User: The target is the anti-sigma factor antagonist from Desulfatibacillum: MSVRTRHEKYGEIAVIHAPERLRADESGEFRQTLKEIVDQGINRLVVDLSETTAMDSSGLGALVSRIAVTRQNGGDVRLAGCNETVNSLLEITHLDQVFESFDDVKEAVESFS

The starting nanobody, numbered sequentially along the chain, is: QVQLQESGGGLVQAGDSLRLSCTTSGSTFRIKQTGWFRQAPGEEREFGASIASRGGTLYADSVKGRFTISRDNAKNTVYLQMNSLKAEDTAVYYCAAANWFSSRKAEKYDYWGQGTQVTVSS

Advisor: Every structure and outcome here is a computed view of the interface, with nothing measured in a lab.

User: The first variant combines K32R in CDR1 with W100K and R104K in CDR3. The binder's Lys32 forms a salt bridge with target Asp96, its Trp100 rests on target Asn87, and its Arg104 pairs with target Glu107 and Glu110. How is binding affected?

Advisor: Positively, in the prediction. Arg32 keeps the salt bridge and adds a hydrogen bond to the backbone of target Asp96, plus contact with Gln97. Lys100 pairs with target Glu91, while Lys104 lies against Glu107 and pairs with Glu110. Positive side chains plausibly suit this acidic surface, though no single change can take the credit. This variant becomes the parent, the design on which further changes are made.

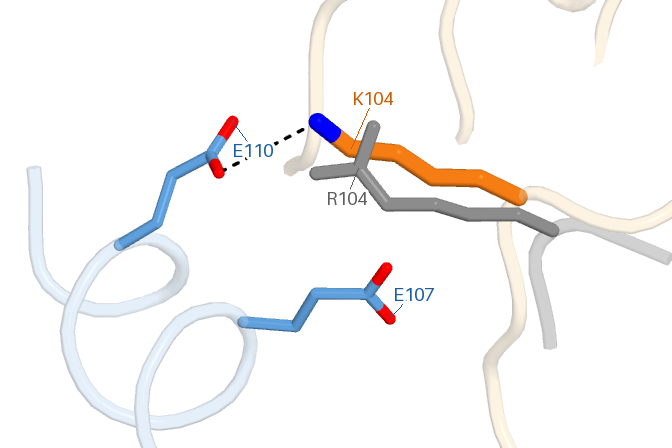
R104K beside target Glu107 and Glu110, with the old side chain gray, the new one orange and target residues blue. Throughout, dashed lines are the polar contacts of just the one model drawn; the text follows the consensus of the predictions, so the two can differ.

User: The binder's Leu58, in CDR2, nestles against target Phe102 and the helix carrying Glu107, Glu110 and Ser111. Does L58V leave binding unchanged?

Advisor: No, predicted binding drops sharply. Valine still touches Phe102 and Glu107 but falls short of Glu110 and Ser111. Some contacts appear elsewhere, but the binder's Arg32, Ser102 and Ser103 lose hydrogen bonds. The shorter side chain probably lets the whole nanobody shift, and the parent keeps leucine.

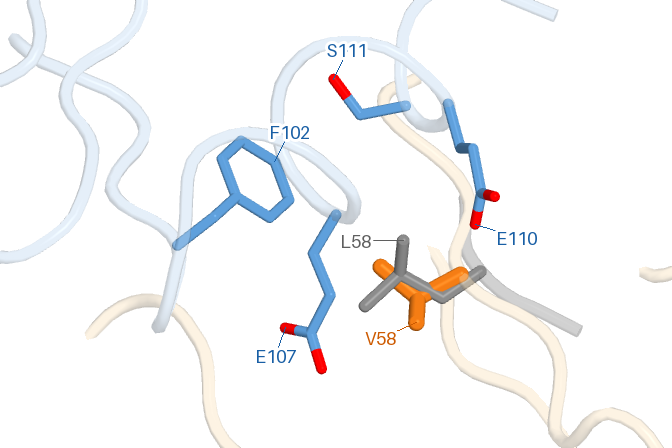
L58V among target Phe102, Glu107, Glu110 and Ser111.

User: Is binding worse or better with L58R, which puts a positive charge at that spot between the target's Phe102 and glutamates?

Advisor: Much worse, by the prediction, and the nanobody has no reliable placement on the target. Despite the nearby acids, a long, charged side chain seems a poor substitute for leucine's compact hydrocarbon against Phe102.

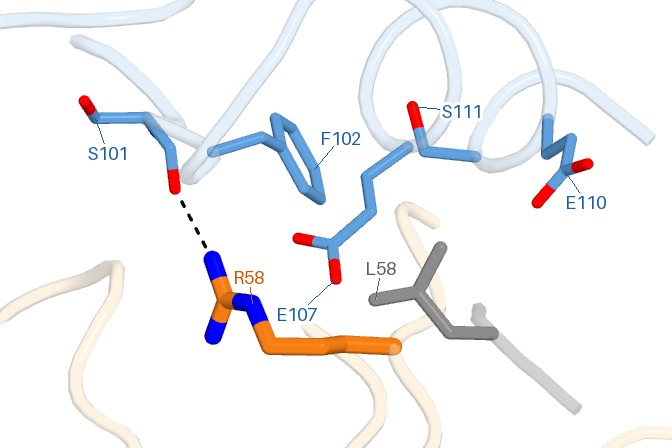
L58R with target Ser101, Phe102, Glu107, Glu110 and Ser111.

User: L58F keeps the side chain facing target Phe102 hydrophobic. How does that affect binding?

Advisor: Very negatively, as modelled, with no trustworthy arrangement of the complex. A rigid ring may not fit where leucine does. Together with the valine result, this suggests that shape matters as well as hydrophobicity.

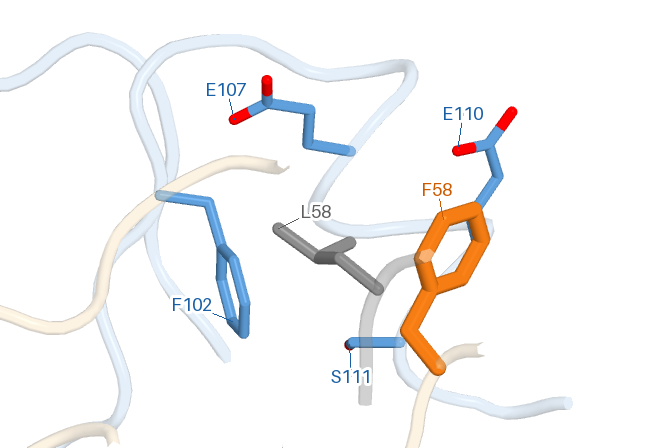
L58F near target Phe102, Glu107, Glu110 and Ser111.

User: The binder's Gly56 makes a backbone hydrogen bond to target Glu100, and its Phe101 rests on target Ser101. Its Ser102 bonds backbone to backbone with that serine and touches target Phe102. Do G56A, F101W and S102E together leave binding unchanged?

Advisor: No, computed binding goes down, so the parent stays. Trp101 adds contact with target Asn87, and Glu102 keeps the backbone pairing but sits near the like charge of target Glu100. Ala56 loses glycine's hydrogen bond, and the binder's Thr57 loses its bond to target Ser111. Repulsion or crowding could be responsible, but the changes can't be separated.

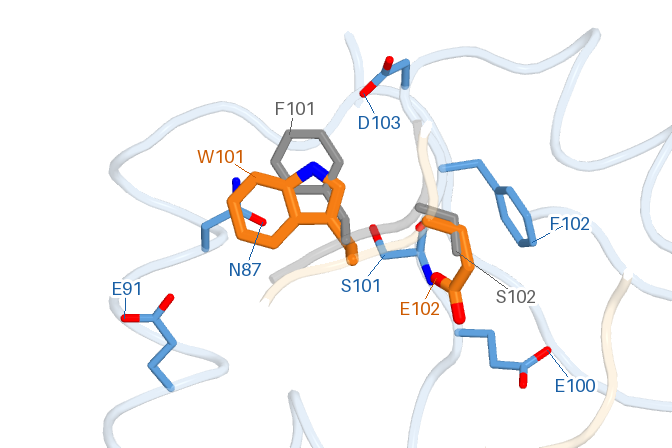
S102E and F101W with target Asn87, Glu100, Ser101, Phe102 and Asp103.

User: The binder's Lys104 lies along target Glu107 and forms a salt bridge with Glu110. Is binding worse or better with K104Y?

Advisor: It is predicted to be far worse. Tyrosine still touches Glu107, but the salt bridge is gone. The binder's Ser103 gains a hydrogen bond to Glu107, while its Ser102 loses hold of target Ser101 and Phe102. A positive charge facing this acidic helix probably helps keep CDR3 seated.

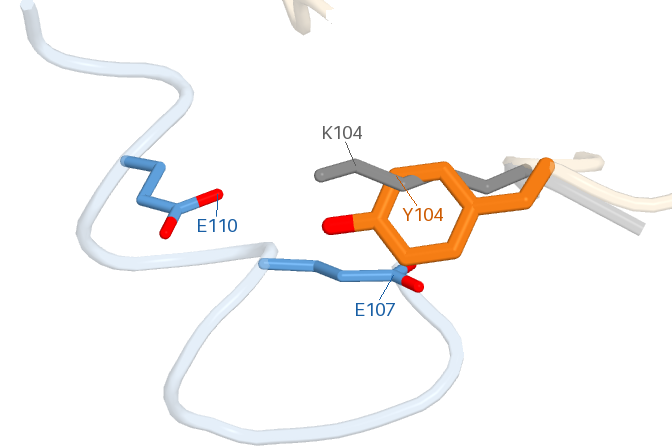
K104Y facing target Glu107 and Glu110.

User: How is binding affected by L58M, Y59Q and K104R together? In the parent, Leu58 sits against target Phe102 and the helix, Tyr59 grazes target Glu110, and Lys104 pairs with that glutamate.

Advisor: Very negatively in the model, which finds no dependable binding position. Arginine at 104 makes salt bridges in the starting design, so the CDR2 changes are likelier causes, particularly the loss of Leu58. Neither is isolated here.

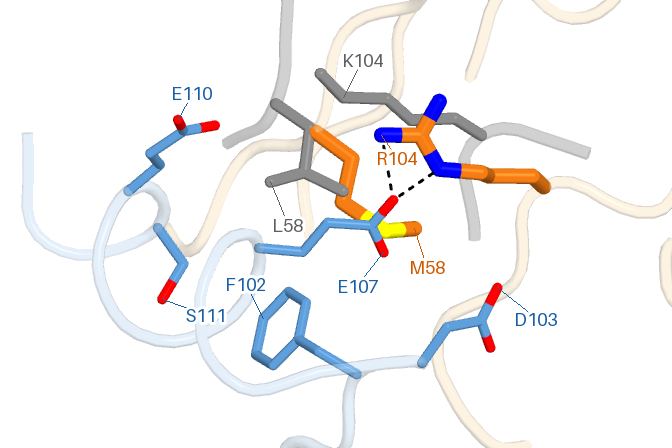
L58M and K104R around target Phe102, Asp103, Glu107, Glu110 and Ser111.

User: The binder's Arg32 holds target Asp96 and touches Gln97, its Thr57 bonds backbone to backbone with target Ser111, and its Ser103 hydrogen-bonds to target Asp103. Do R32Q, T57G and S103D leave binding unchanged?

Advisor: No, predicted binding falls steeply, and the complex's geometry becomes uncertain. The new aspartate would face the target's Asp103, likely turning a hydrogen bond into repulsion, and glycine could loosen CDR2. Any of the changes may contribute.

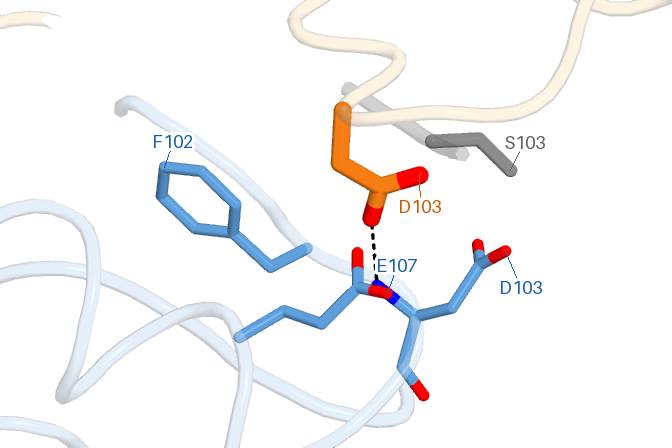
S103D near target Phe102, Asp103 and Glu107.

User: Is binding worse or better with G56H alone, at the CDR2 glycine whose backbone bonds to target Glu100?

Advisor: Far worse, according to the prediction, with no convincing docked structure. This turn lies close against the target and may have no room for a ring, or may need a backbone shape that glycine adopts most easily. The setback in the variant containing Ala56 fits either reading.

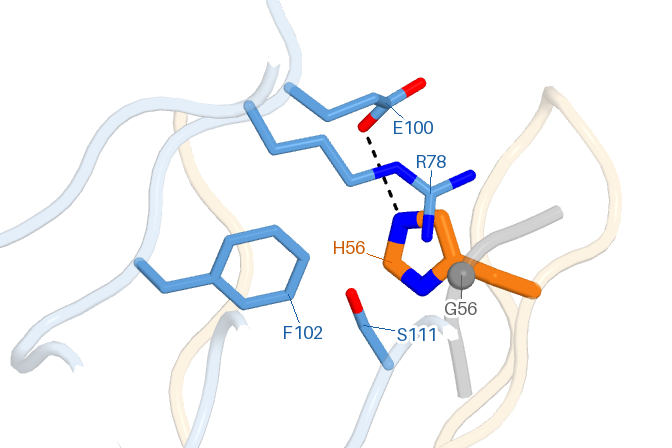
G56H amid target Arg78, Glu100, Phe102 and Ser111.

User: How is binding affected by L58D, replacing the leucine that lies on target Phe102, Glu107, Glu110 and Ser111?

Advisor: The predicted effect is strongly negative, and no placement is credible. Aspartate branches much as leucine does, but it removes hydrophobic surface and would bring a negative charge near the target's glutamates. Both probably count against it.

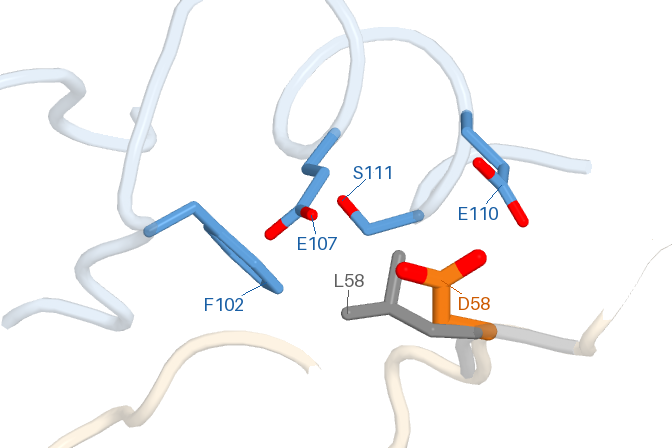
L58D overlaid on the parent's pose, with target Phe102, Glu107, Glu110 and Ser111.

User: The parent's Arg32 engages the side chain and backbone of target Asp96 and leans on Gln97. Does going back to lysine, R32K, leave binding unchanged?

Advisor: Yes, about unchanged in the prediction. Lysine keeps the salt bridge with Asp96 but gives up the backbone hydrogen bond and the Gln97 contact. Those extras appear to add little, though the parent retains arginine.

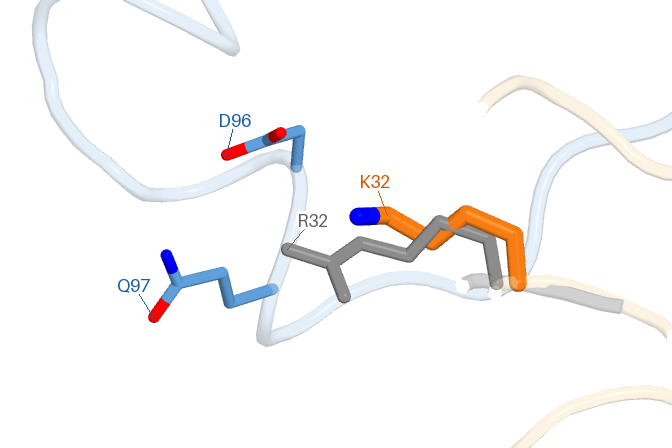
R32K beside target Asp96 and Gln97.

User: In CDR3, the binder's Phe101 and Ser102 lie along target Ser101, with the binder's serine also touching target Phe102, and its Lys104 pairs with target Glu110. Is binding worse or better with F101L, S102D and K104Y?

Advisor: Much worse, as computed, leaving no reliable structure to inspect. K104Y is very damaging alone and could be enough to explain this. Aspartate at 102 may add repulsion from target Glu100, and the leucine's effect can't be told apart.

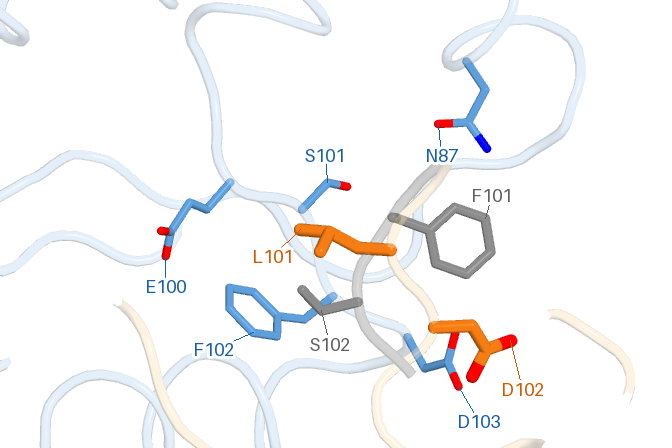
F101L and S102D overlaid on the parent's pose, with target Asn87, Glu100, Ser101, Phe102 and Asp103.

User: The binder's Arg54 rests on target Glu100, bonding to it through the backbone, and also touches the like-charged target Arg71. Its Leu58 meets target Phe102 and its Phe101 meets target Ser101. How do R54S, L58F and F101Y affect binding?

Advisor: Very negatively, the prediction says, and the nanobody's position is unresolved. Serine would remove the like-charge pairing but also much of the contact surface. Since L58F alone causes a similar collapse, this says little about the other changes.

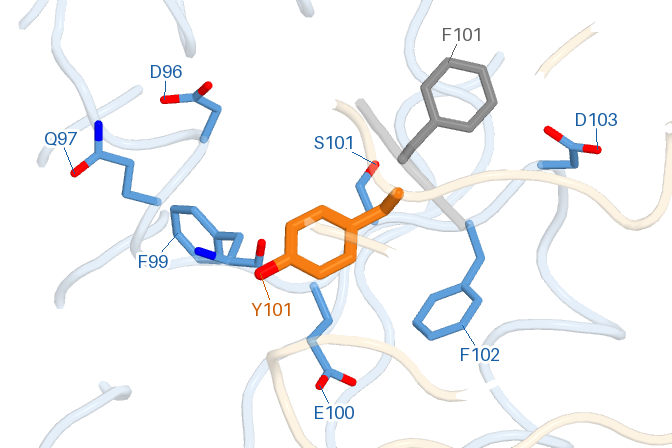
F101Y overlaid on the parent's pose, near target Asp96, Glu100, Ser101, Phe102 and Asp103.

User: Do L58Y, Y59W and K105R leave binding unchanged? The binder's Leu58 is tucked against target Phe102 and the helix, while its Tyr59 only brushes target Glu110 and its Lys105 only brushes target Asp103.

Advisor: No, modelled binding goes down a long way, with no well-defined complex. Tyrosine at 58 probably meets the same problem of fit as phenylalanine, though the accompanying changes could also play a part.

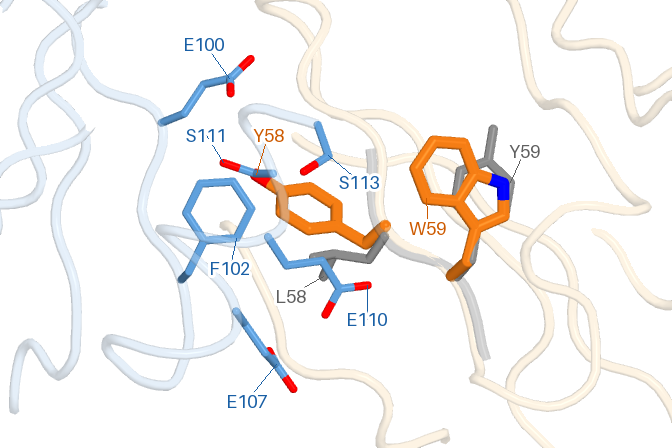
L58Y and Y59W overlaid on the parent's pose, with target Phe102, Glu107, Glu110 and Ser111.

User: Is binding worse or better with R32I, S53T and F101H? The binder's Arg32 pairs with target Asp96, its Ser53 in CDR2 skims target Glu100, and its Phe101 rests on target Ser101.

Advisor: Neither; predicted binding is about the same, so the parent stands. Ile32 loses the salt bridge and hardly reaches target Gln97, and Thr53 skims Glu100 as serine does. His101 stays on target Ser101 and adds a hydrogen bond to Asp103. A gain might offset a loss, or these side chains may simply matter little.

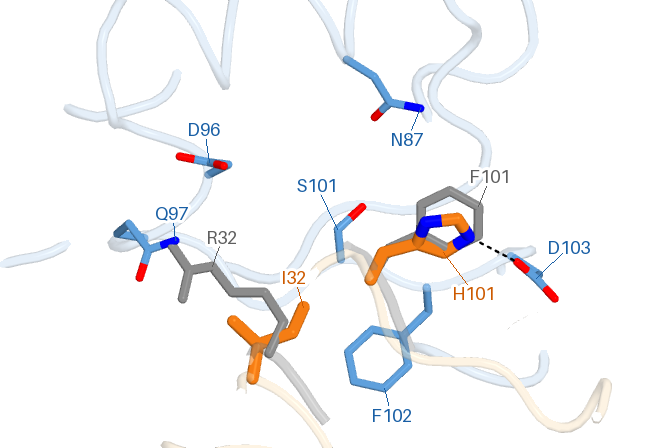
F101H and R32I with target Asp96, Gln97, Ser101 and Asp103.

User: The binder's Thr57 makes a backbone-to-backbone hydrogen bond with target Ser111. How is binding affected by T57E?

Advisor: Negatively, in the model. That bond disappears, and glutamate only grazes target Glu110 and Ser111. Even a backbone contact can depend on the side chain: here the added negative charge may push CDR2 away from the acidic helix.

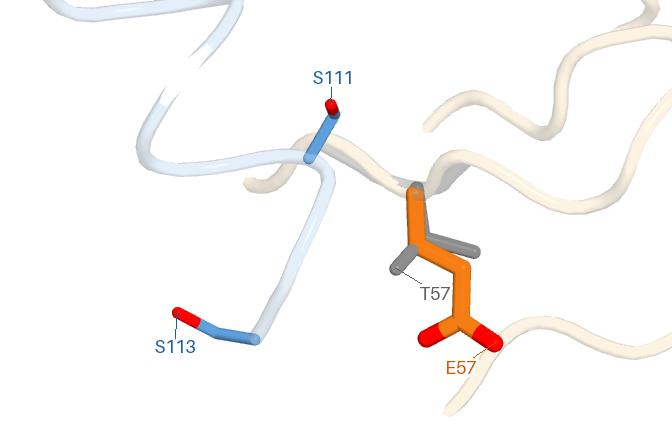
T57E near target Ser111 and Ser113.

User: Does R32T alone leave binding unchanged, replacing the arginine that holds target Asp96 and touches Gln97?

Advisor: Yes, it is computed to be about the same, and arginine stays. Threonine makes only glancing contact with Gln97 and loses the bonds to Asp96. With nothing else changed, this is good evidence that the salt bridge is dispensable, perhaps because water competes for both charges.

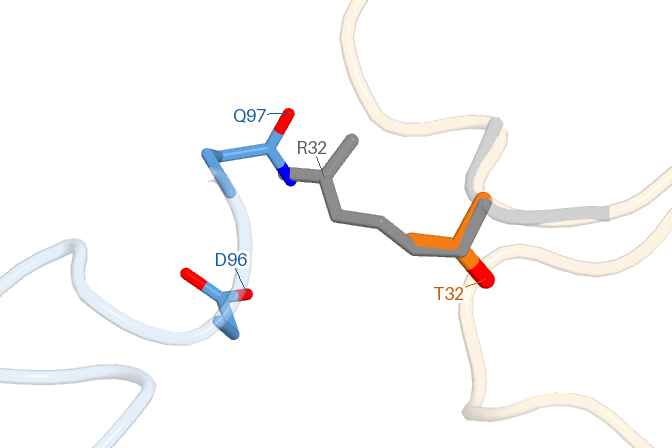
R32T beside target Asp96 and Gln97.

User: The binder's Phe101 rests its ring on target Ser101. Is binding worse or better with F101G, which removes the side chain entirely?

Advisor: Better, by the prediction, and this becomes the parent. Glycine scarcely touches the target, but the binder's Arg32 now hydrogen-bonds to target Ser101 and settles against Asp96, leaving Gln97. The ring apparently contributes little, and removing it may make room for arginine or let CDR3 relax.

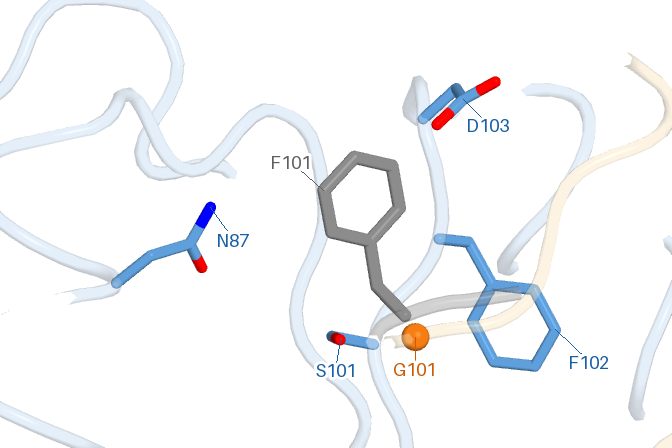
F101G near target Asn87, Ser101, Phe102 and Asp103.

User: The binder's Gln33, in CDR1, has no steady contact with the target. How is binding affected by Q33V?

Advisor: Positively, as predicted, so valine is carried forward. It makes no lasting target contact either, so the contacts don't explain the gain. An effect on how the nanobody's own loops are supported is possible, but only a guess.

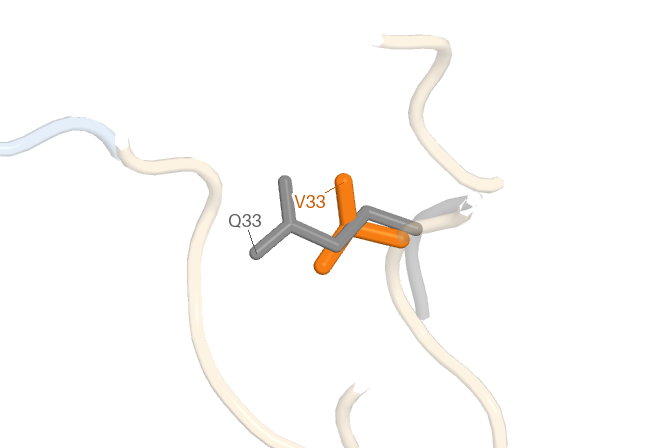
Q33V, with no target residue close enough to be drawn.

User: Which design is best overall?

Advisor: The one carrying K32R, Q33V, W100K, F101G and R104K. It has a confidently modelled interface and is predicted to bind far better than the start.

Its sequence is: QVQLQESGGGLVQAGDSLRLSCTTSGSTFRIRVTGWFRQAPGEEREFGASIASRGGTLYADSVKGRFTISRDNAKNTVYLQMNSLKAEDTAVYYCAAANKGSSKKAEKYDYWGQGTQVTVSS

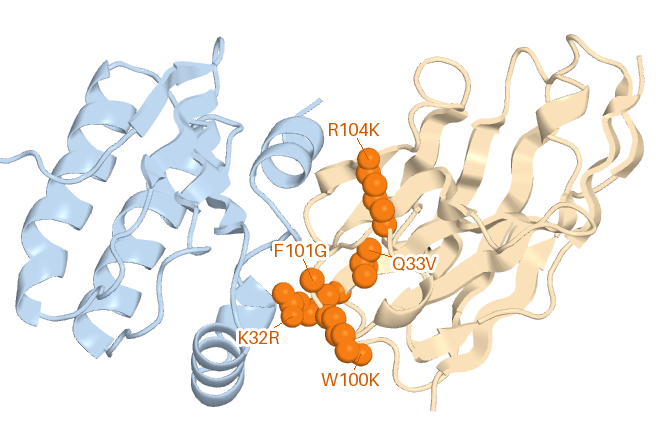
The whole final complex, with the target pale blue, the binder pale orange and side chains that differ from the start as orange spheres.

User: What does this target want from a binder?

Advisor: The predictions favor a close fit to the target's loop from Glu100 to Asp103 and the helix carrying Glu107, Glu110 and Ser111. Leucine at binder position 58 is central, lying against target Phe102; shorter, aromatic and charged replacements all fare badly. Around it, they favor Gly56 and Thr57, whose backbones bond to target Glu100 and Ser111. The binder's Ala52, Arg54 and Gly55 also meet Glu100, and its Tyr59 bonds to Glu110 through the backbone, but none is changed alone.

In CDR3, the predictions favor a positive side chain at 104 facing target Glu110, and glycine over phenylalanine at 101. The binder's Ser102 and Ser103 hydrogen-bond to target Ser101 and Asp103, and small, neutral residues look safest there. In CDR1, position 32 accepts varied side chains, at least while Phe101 or His101 is present, and valine is preferred to glutamine at 33.

The main things to avoid are bulk at binder position 56, replacing Leu58, losing the charge at 104, and acidic side chains facing this already acidic surface. That last pattern appears in single changes at 57 and 58, and only in combinations at 102 and 103.